# A nanobody against a Synechococcus response regulator

The target was the signal receiver domain of a two-component system response regulator from an unclassified Synechococcus.

Target sequence: MSSALVAIVDDDPRIQELLGAELTDLDQPHCSYCSADALLTDINNSQPALIFLDVLMPGMGGMECLQHLRQQGFGGAVVMFSALNDAELQEQAKAAGANGWMLKAALFDNVEAVLNRYLPPA

Starting nanobody, numbered sequentially along the chain: QVQLVESGGGLVQPGGRLRLSCAASGFVAKIGITQWYRQSPGTERELVAAIRSRSGRTDYGDSVKGRFTISRDNAKTTVYLEMNSLKPEDTATYYCSALTIEDQYWGRGTQVTVSS

Predicted structure:
């Protein structure tokens, strides 16, 4: 478990709660944002080491948010968070600077592995 | 698809006890969190308690902490709410809810009335 902050960006409060519960059970510090704009407004204050970033959100979507993050110089890990496996979107996200891609259906099985891969050791 | 059926509500005097049950059926293995909510007429629905399916960790609303206990059976298909030291303020319809990645499911509710 790392002491670094993990951010969840998803407009669905149910998904925030499910992923948040998994992070809490792993004793992983985390915070949640209900929109890309909320994340971008707070990013310099929170400075998360890893962001789980929903692809489909009202307003600014996850792909546009990722572009803003990298254009602003955000250096933390960004893992895109999608309901469907879409190879074209995965390639676009990788090209835009995403570090990984996680299916929402795999949330319960894969969160710890994602933390181990992208967060610094405790 | 998940179905939830609450039971155990009723009329009780202040200081009394009740045990609510929420029986889940259908795709119960997909449930990540099971919750109890309550709602009195004219108010917003209030989270009472939650239990996480995988870890069994629990959380409680401030107004019920120390008085209510959420638990589950060994098969993880029924979730209970043990309500102790009941107050008139606890009068509400109590709803069971289950969160999955795909959707949030609700029971029809069970009435709890605390009155002298």
């Amino acid at each position: 478990m790392s002491s670094a902050l993990v951010a969840i960006v998803d407009d669905d409060p149910r998904i925030q709660e499910l992923l948040g519960a998994e992070l809490t059970d792993l004793d992983q510090p985390h915070c949640s944002y209900c929109s890309a704009d909320a994340l971008l407004t707070d990013i310099n204050n929170s400075q998360p080491a890893l962001i789980f970033l929903d692809v489909l959100m009202p307003g600014m979507g996850g792909m546009e948010c990722l572009q803003h993050l990298r254009q602003q110089g955000f250096g933390g890990a960004v893992v895109m968070f999608s309901a469907l496996n879409d190879a074209e979107l995965q390639e676009q996200a990788k090209a835009a600077g995403a570090n990984g891609w996680m299916l929402k259906a795999a949330l319960f099985d894969n969160v710890e592995a994602v933390l181990n891969r992208y967060l610094p050791p405790a | 698809q998940v179905q939830l059926v609450e039971s155990g509500g009723g009329l009780v005097q202040p200081g009394g006890r009740l045990r609510l049950s929420c029986a889940a059926s259908g795709f119960v293995a997909k449930i990540g969190i099971t919750q109890w909510y309550r709602q009195s007429p004219g108010t917003e629905r209030e989270l009472v308690a939650a239990i996480r399916s995988r870890s069994g960790r629990t959380d409680y609303g401030d107004s019920v902490k120390g008085r209510f206990t959420i638990s589950r059976d060994n098969a993880k298909t029924t979730v209970y709410l043990e309500m102790n030291s009941l107050k008139p303020e606890d009068t509400a319809t109590y709803y069971c809810s289950a969160l999955t990645i795909e959707d949030q499911y609700w029971g029809r509710g069970t009435q709890v009335t605390v009155s002298s």

Every structure and effect described here came from computational prediction, and none was measured.

## The CDR2 and CDR3 contacts

We began with R57→Y + L99→K. In the nanobody's CDR2, R57 formed salt bridges with the target's D25 and D27 and a hydrogen bond to the backbone of T24. In CDR3, L99 lay against the target's R14, E17 and L18. The predicted effect was strongly negative, and the nanobody could no longer be placed reliably. Losing the salt bridges may have mattered, as may putting a positive charge beside R14, but the pair did not separate these explanations.

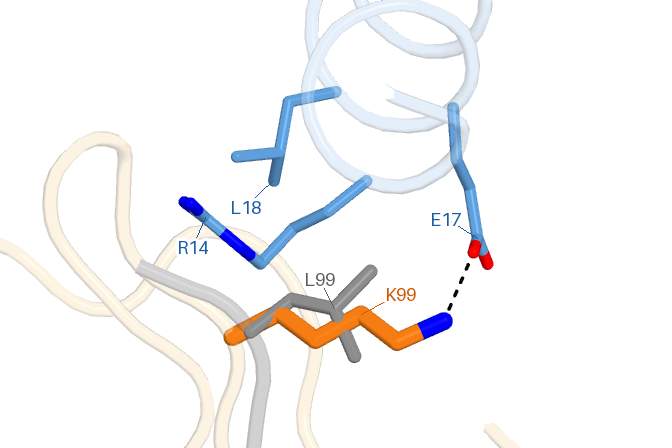
L99→K beside the target's R14, E17 and L18, with the old side chain in gray, the new one in orange and target residues in blue. Here and below, any dashes link polar atoms that lie close in one sampled model; the text follows the consensus of the predictions, so the two can differ.

Round 2 tried E102→L, at a CDR3 residue that only grazed the target's R14. This was predicted to be deleterious. L102 gained a backbone hydrogen bond to R14 and the binder's K30 paired with the target's D109, while R57 lost its salt bridge to D27. Perhaps a negative charge near R14 had helped even without close contact.

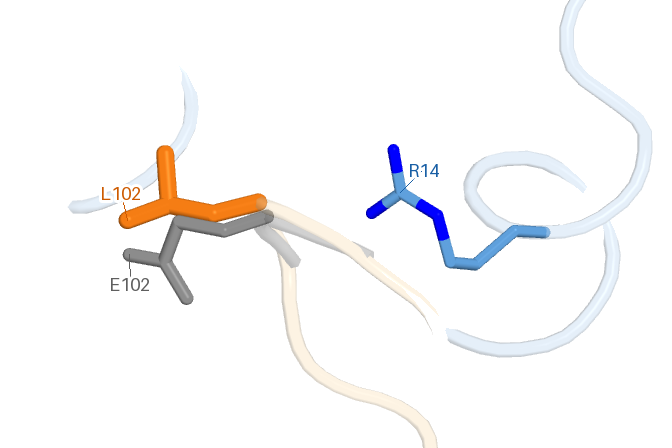
E102→L near the target's R14.

Next came R54→L + E102→K. R54, in CDR2, rested on the target's F108 and hydrogen-bonded to its backbone, and E102 again sat at the margin of R14. The pair was computed to be highly unfavorable, with no dependable binding arrangement. A leucine side chain cannot donate a hydrogen bond, and lysine could be repelled by R14, so either might have been responsible.

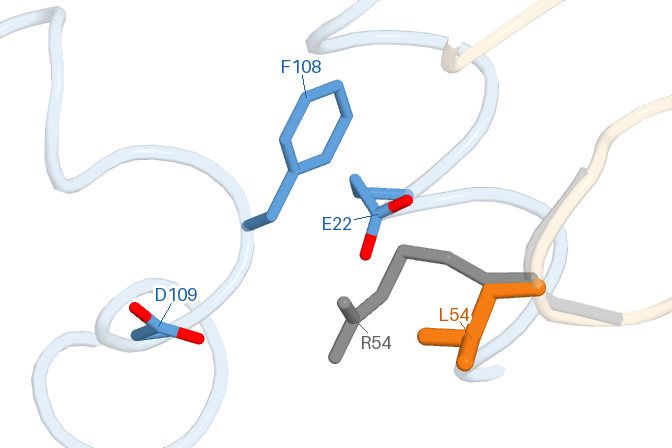
R54→L, overlaid on the earlier design's pose, with the target's E22, F108 and D109.

Round 4 stayed in CDR3 with I101→V + D103→A. I101 hydrogen-bonded through its backbone to the target's R14 and packed against K104, A105 and F108, whereas D103 scarcely reached R14. The predicted effect was positive, and this became the working design. V101 kept the hydrogen bond and the K104 contact, and A103 remained peripheral. A smaller side chain may have let the loop settle more comfortably, though neither substitution was tested alone.

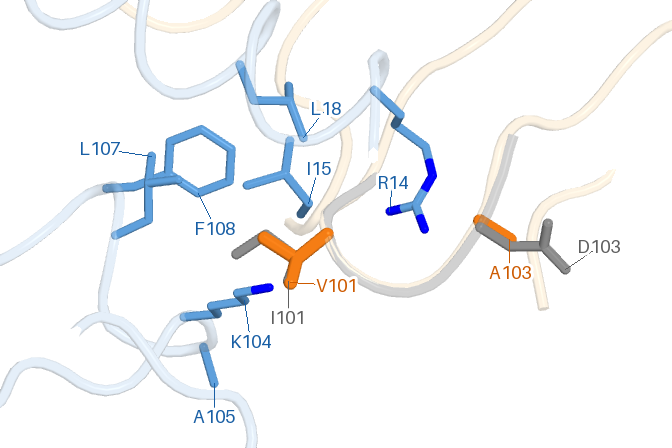
I101→V + D103→A with the target's R14, I15, L18, K104, A105, L107 and F108.

## Around the target's L18 and D25

In round 5 we looked at CDR1 with G32→I. The glycine made only glancing contact with the target's L18 and F108. The substitution was predicted to be severely deleterious and left the docking uncertain. Those hydrophobic neighbors might seem to invite isoleucine, but its branch close to the backbone may have conflicted with a loop shape that glycine allowed.

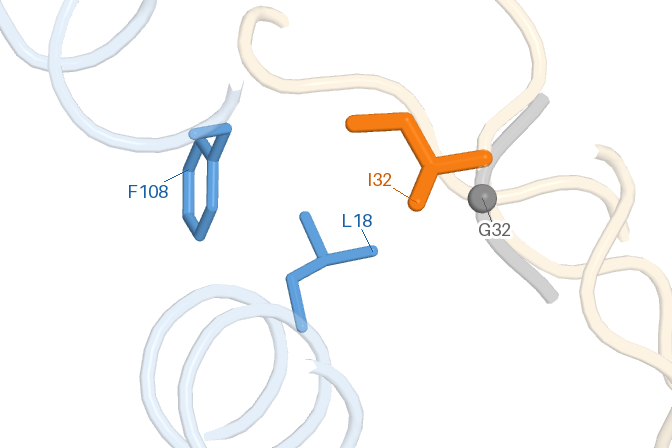
G32→I beside the target's L18 and F108.

Then came S55→N, where the CDR2 serine both hydrogen-bonded to the target's D25 and packed against it. The predicted effect was large and negative. Asparagine retained the hydrogen bond but not the packing. The binder's R52 picked up contacts with A21 and D25, and R57 let go of D27. The fit of this small residue therefore seemed to matter beyond its hydrogen bond.

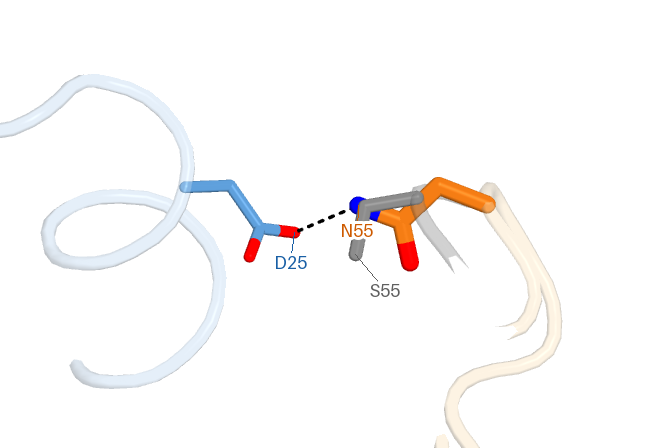
S55→N at the target's D25.

Round 7 made L99→Q alone, replacing the leucine that lay across the target's R14, E17 and L18. It was computed to be very unfavorable, and no convincing complex emerged. Glutamine is similar in size but polar, which suggests that leucine supplied a useful nonpolar surface against L18 and the hydrocarbon portions of the charged residues.

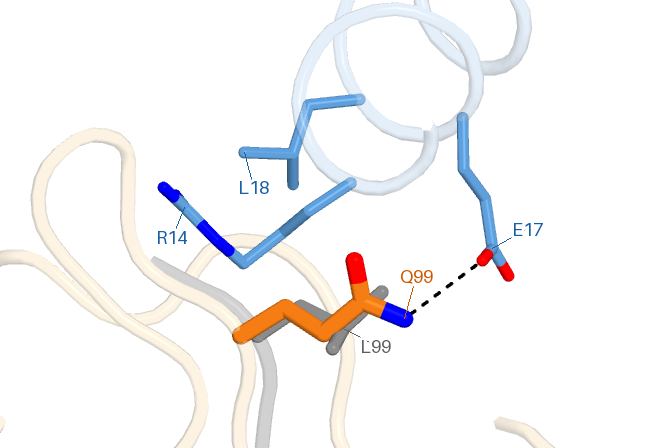
L99→Q with the target's R14, E17 and L18.

Round 8 combined S55→N + V101→Y, changing the serine on the target's D25 and the valine that contacted R14 and K104. The combination was predicted to be strongly deleterious, with the nanobody's position unresolved. Tyrosine may have crowded the site, but S55→N had already carried a large penalty alone, so we could not assign the blame to it.

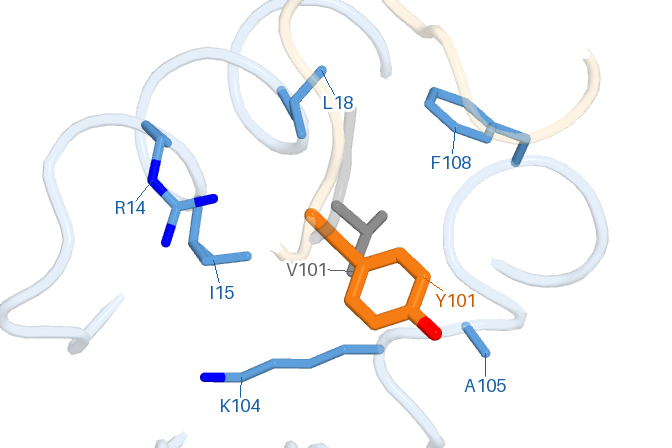
V101→Y among the target's R14, I15, L18, K104, A105 and F108.

With I33→L, only the branching of a CDR1 side chain changed. I33 had packed along a target helix, touching E17, L18 and A21. The result was computed to be unfavorable. Leucine kept only E17, and a new contact between the binder's R52 and the target's T24 did not compensate. Isoleucine's shape apparently followed this helix better.

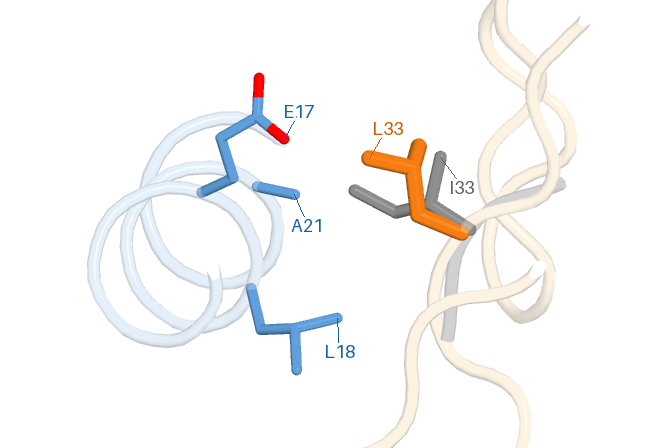
I33→L against the target's E17, L18 and A21.

Round 10 brought G32→R + A103→G. G32 was at the fringe of the target's L18 and F108, and A103 at the fringe of R14. The predicted effect was negative. Yet R32 packed on L18 and F108 and formed salt bridges with E22 and D109, while G103 stayed peripheral. Elsewhere, the binder's R54 lost its packing on F108, S55 lost its packing on D25, and V101 traded K104 for F108. A long, flexible side chain could evidently fit at position 32, but perhaps only by disturbing its neighbors. A looser CDR3 from the added glycine could also have contributed.

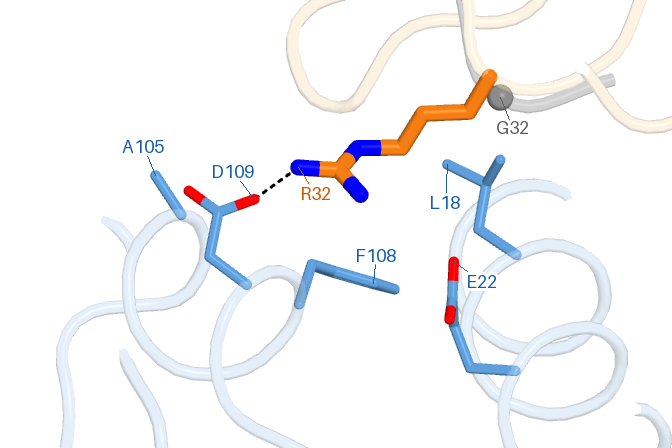
G32→R with the target's L18, E22, A105, F108 and D109.

In round 11, V101→D replaced the valine that packed on the target's K104 and bonded through its backbone to R14. This was computed to be markedly unfavorable, and the model found no trustworthy placement. Despite those positive neighbors, the site also included I15, L18 and F108, so the cost of burying a charge probably outweighed any attraction.

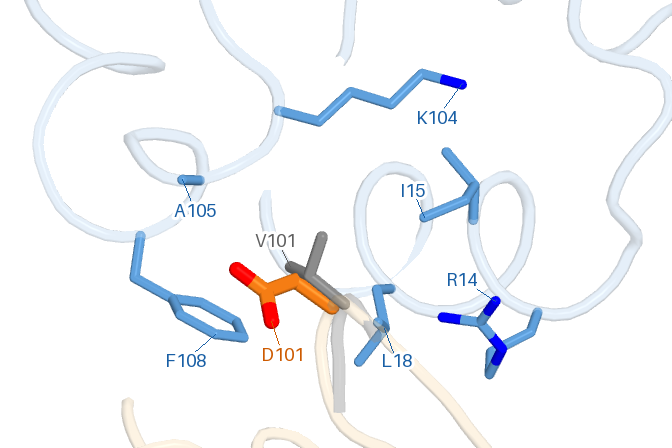
V101→D, superimposed on the earlier design's pose, with the target's R14, I15, L18, K104, A105 and F108.

## The A21 patch and the flanking loops

Round 12 introduced V28→T + R52→Y. V28, in CDR1, had no consistent contact with the target, while R52 packed on the target's A21 and formed a salt bridge with D25. The pair was predicted to be beneficial and was carried into the working design. T28 stayed clear of the target, and Y52 kept the A21 contact without the salt bridge. The binder's K30 now packed on F108, R54 shifted its packing from F108 to E22 and D25, and R57 lost its bonds to D27 and the T24 backbone. An aromatic ring may suit the small, nonpolar A21, although V28→T could share the credit.

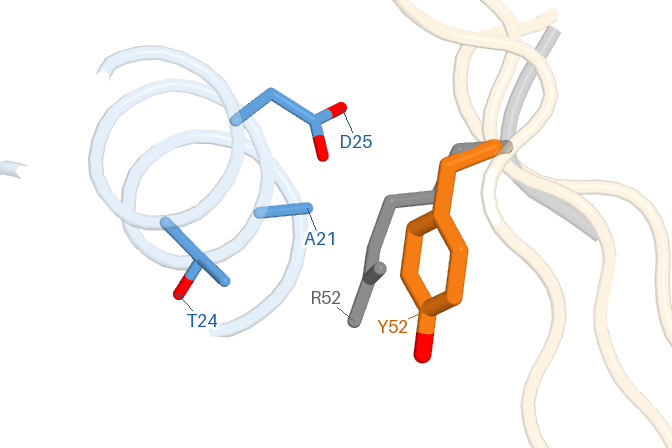
R52→Y with the target's A21, T24 and D25.

We then examined T100→I in CDR3, where threonine's backbone hydrogen-bonded to the target's R14. The predicted effect was sharply negative, and no well-defined complex remained. Isoleucine has the same backbone groups, so the contacts did not explain this. Threonine's small, polar side chain may have helped shape the loop.

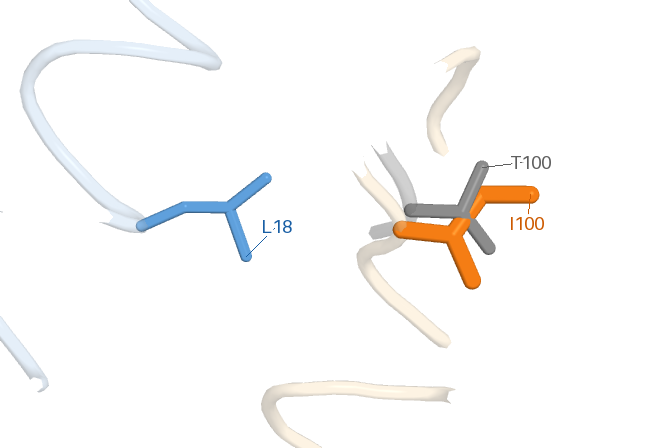
T100→I near the target's L18.

Round 14 tested T58→A, at a CDR2 position with no persistent target contact. It was computed to be favorable, and the working design took it on. Alanine made no regular contact either, so any benefit was presumably indirect, perhaps through the way CDR2 sat.

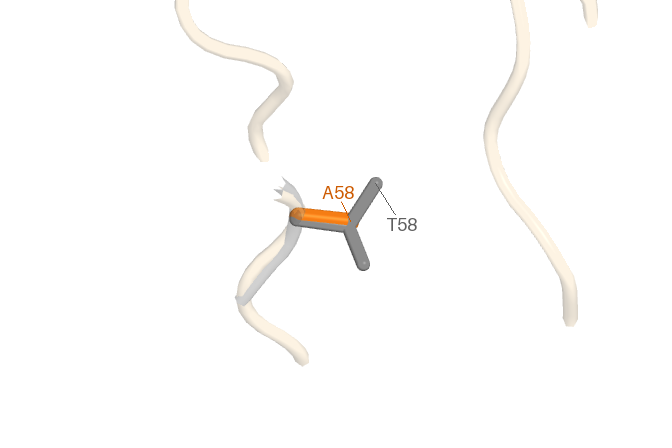
T58→A, with no target residue near enough to be drawn.

Next was Y52→R + S55→E, replacing the tyrosine on the target's A21 and the serine bonded to D25. Together they were predicted to be highly deleterious. R52 regained its salt bridge with D25, R57 recovered its bonds to T24 and D27, and I33 touched A21. However, R54 lost its packing on E22, and E55 lay against D25 with no hydrogen bond. Repulsion between those carboxylates was a likely cause, though the loss of tyrosine may have added to it.

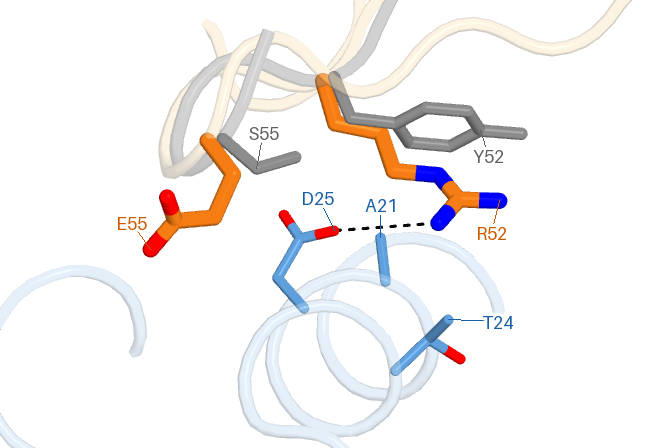
Y52→R + S55→E beside the target's A21, T24 and D25.

Round 16 paired L99→V + A103→S. By then L99 packed only on the target's R14, which A103 just brushed. The computed effect was unfavorable by a wide margin. V99 touched both R14 and L18, and S103 stayed marginal, so the contacts offered no clear explanation. Leucine's shape may have mattered as well as its nonpolar character, but the serine could not be excluded.

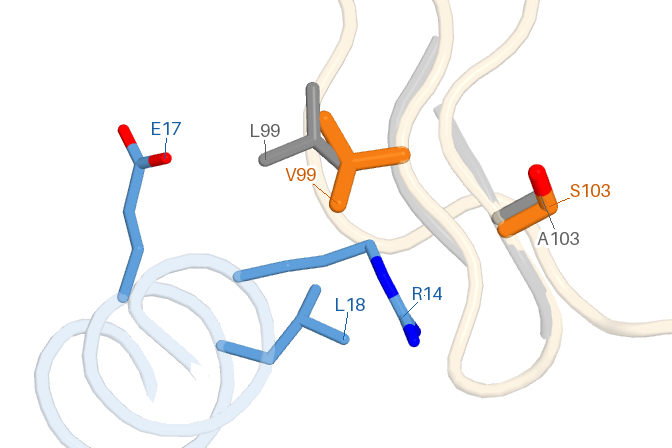
L99→V + A103→S with the target's R14, E17 and L18.

In round 17, S55→T + T100→N altered the serine on the target's D25 and the threonine whose backbone bonded to R14. The predicted effect was strongly negative, leaving no reliable pose. Both substitutions preserved polarity, which hints that exact size and shape mattered at one or both positions.

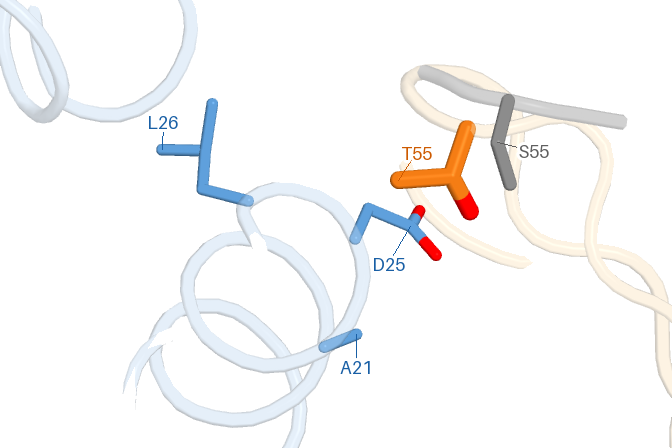
S55→T, laid over the earlier design's pose, with the target's A21, D25 and L26.

## The interface as a whole

The best design came from round 14 and carried V28→T + R52→Y + T58→A + I101→V + D103→A. It was computed to be far more favorable than the starting nanobody, and its interface was modelled with confidence.

Final sequence: QVQLVESGGGLVQPGGRLRLSCAASGFTAKIGITQWYRQSPGTERELVAAIYSRSGRADYGDSVKGRFTISRDNAKTTVYLEMNSLKPEDTATYYCSALTVEAQYWGRGTQVTVSS

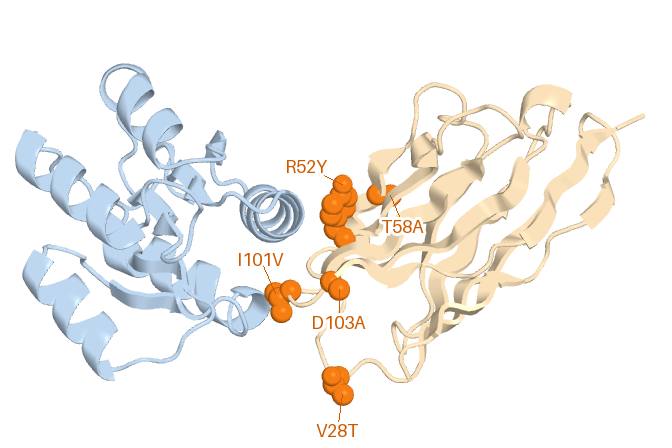
The final complex, with the target in pale blue, the binder in pale orange and side chains that differ from the start as orange spheres.

So what did this target want? Along its helix from R14 to A21, the predictions favored closely fitted nonpolar side chains: the binder's I33 on E17 and L18, L99 on R14, and Y52 on A21, though that tyrosine arrived as part of a pair. The binder's Q35, never varied, hydrogen-bonded to E17. In CDR3, the backbones of T100 and V101 held the target's R14, with threonine preferred at 100 and a compact hydrophobic residue at 101, which finally packed on L107.

At the acidic end of that helix, the predictions favored positive charges and a small hydrogen-bond donor. The binder's R54 paired with E22 and bonded to the F108 backbone, R57 paired with D25, and S55 hydrogen-bonded to D25. Nearby, the binder's K30 packed on the target's F108, and glycine remained the preferred residue at binder position 32.

The predictions argued against larger residues at 55, polar replacements at 99, a negative charge at 101 and giving up the glutamate at 102. They also cautioned against judging a design by its salt bridges, since some variants gained them and fared worse, while the best design had given some up.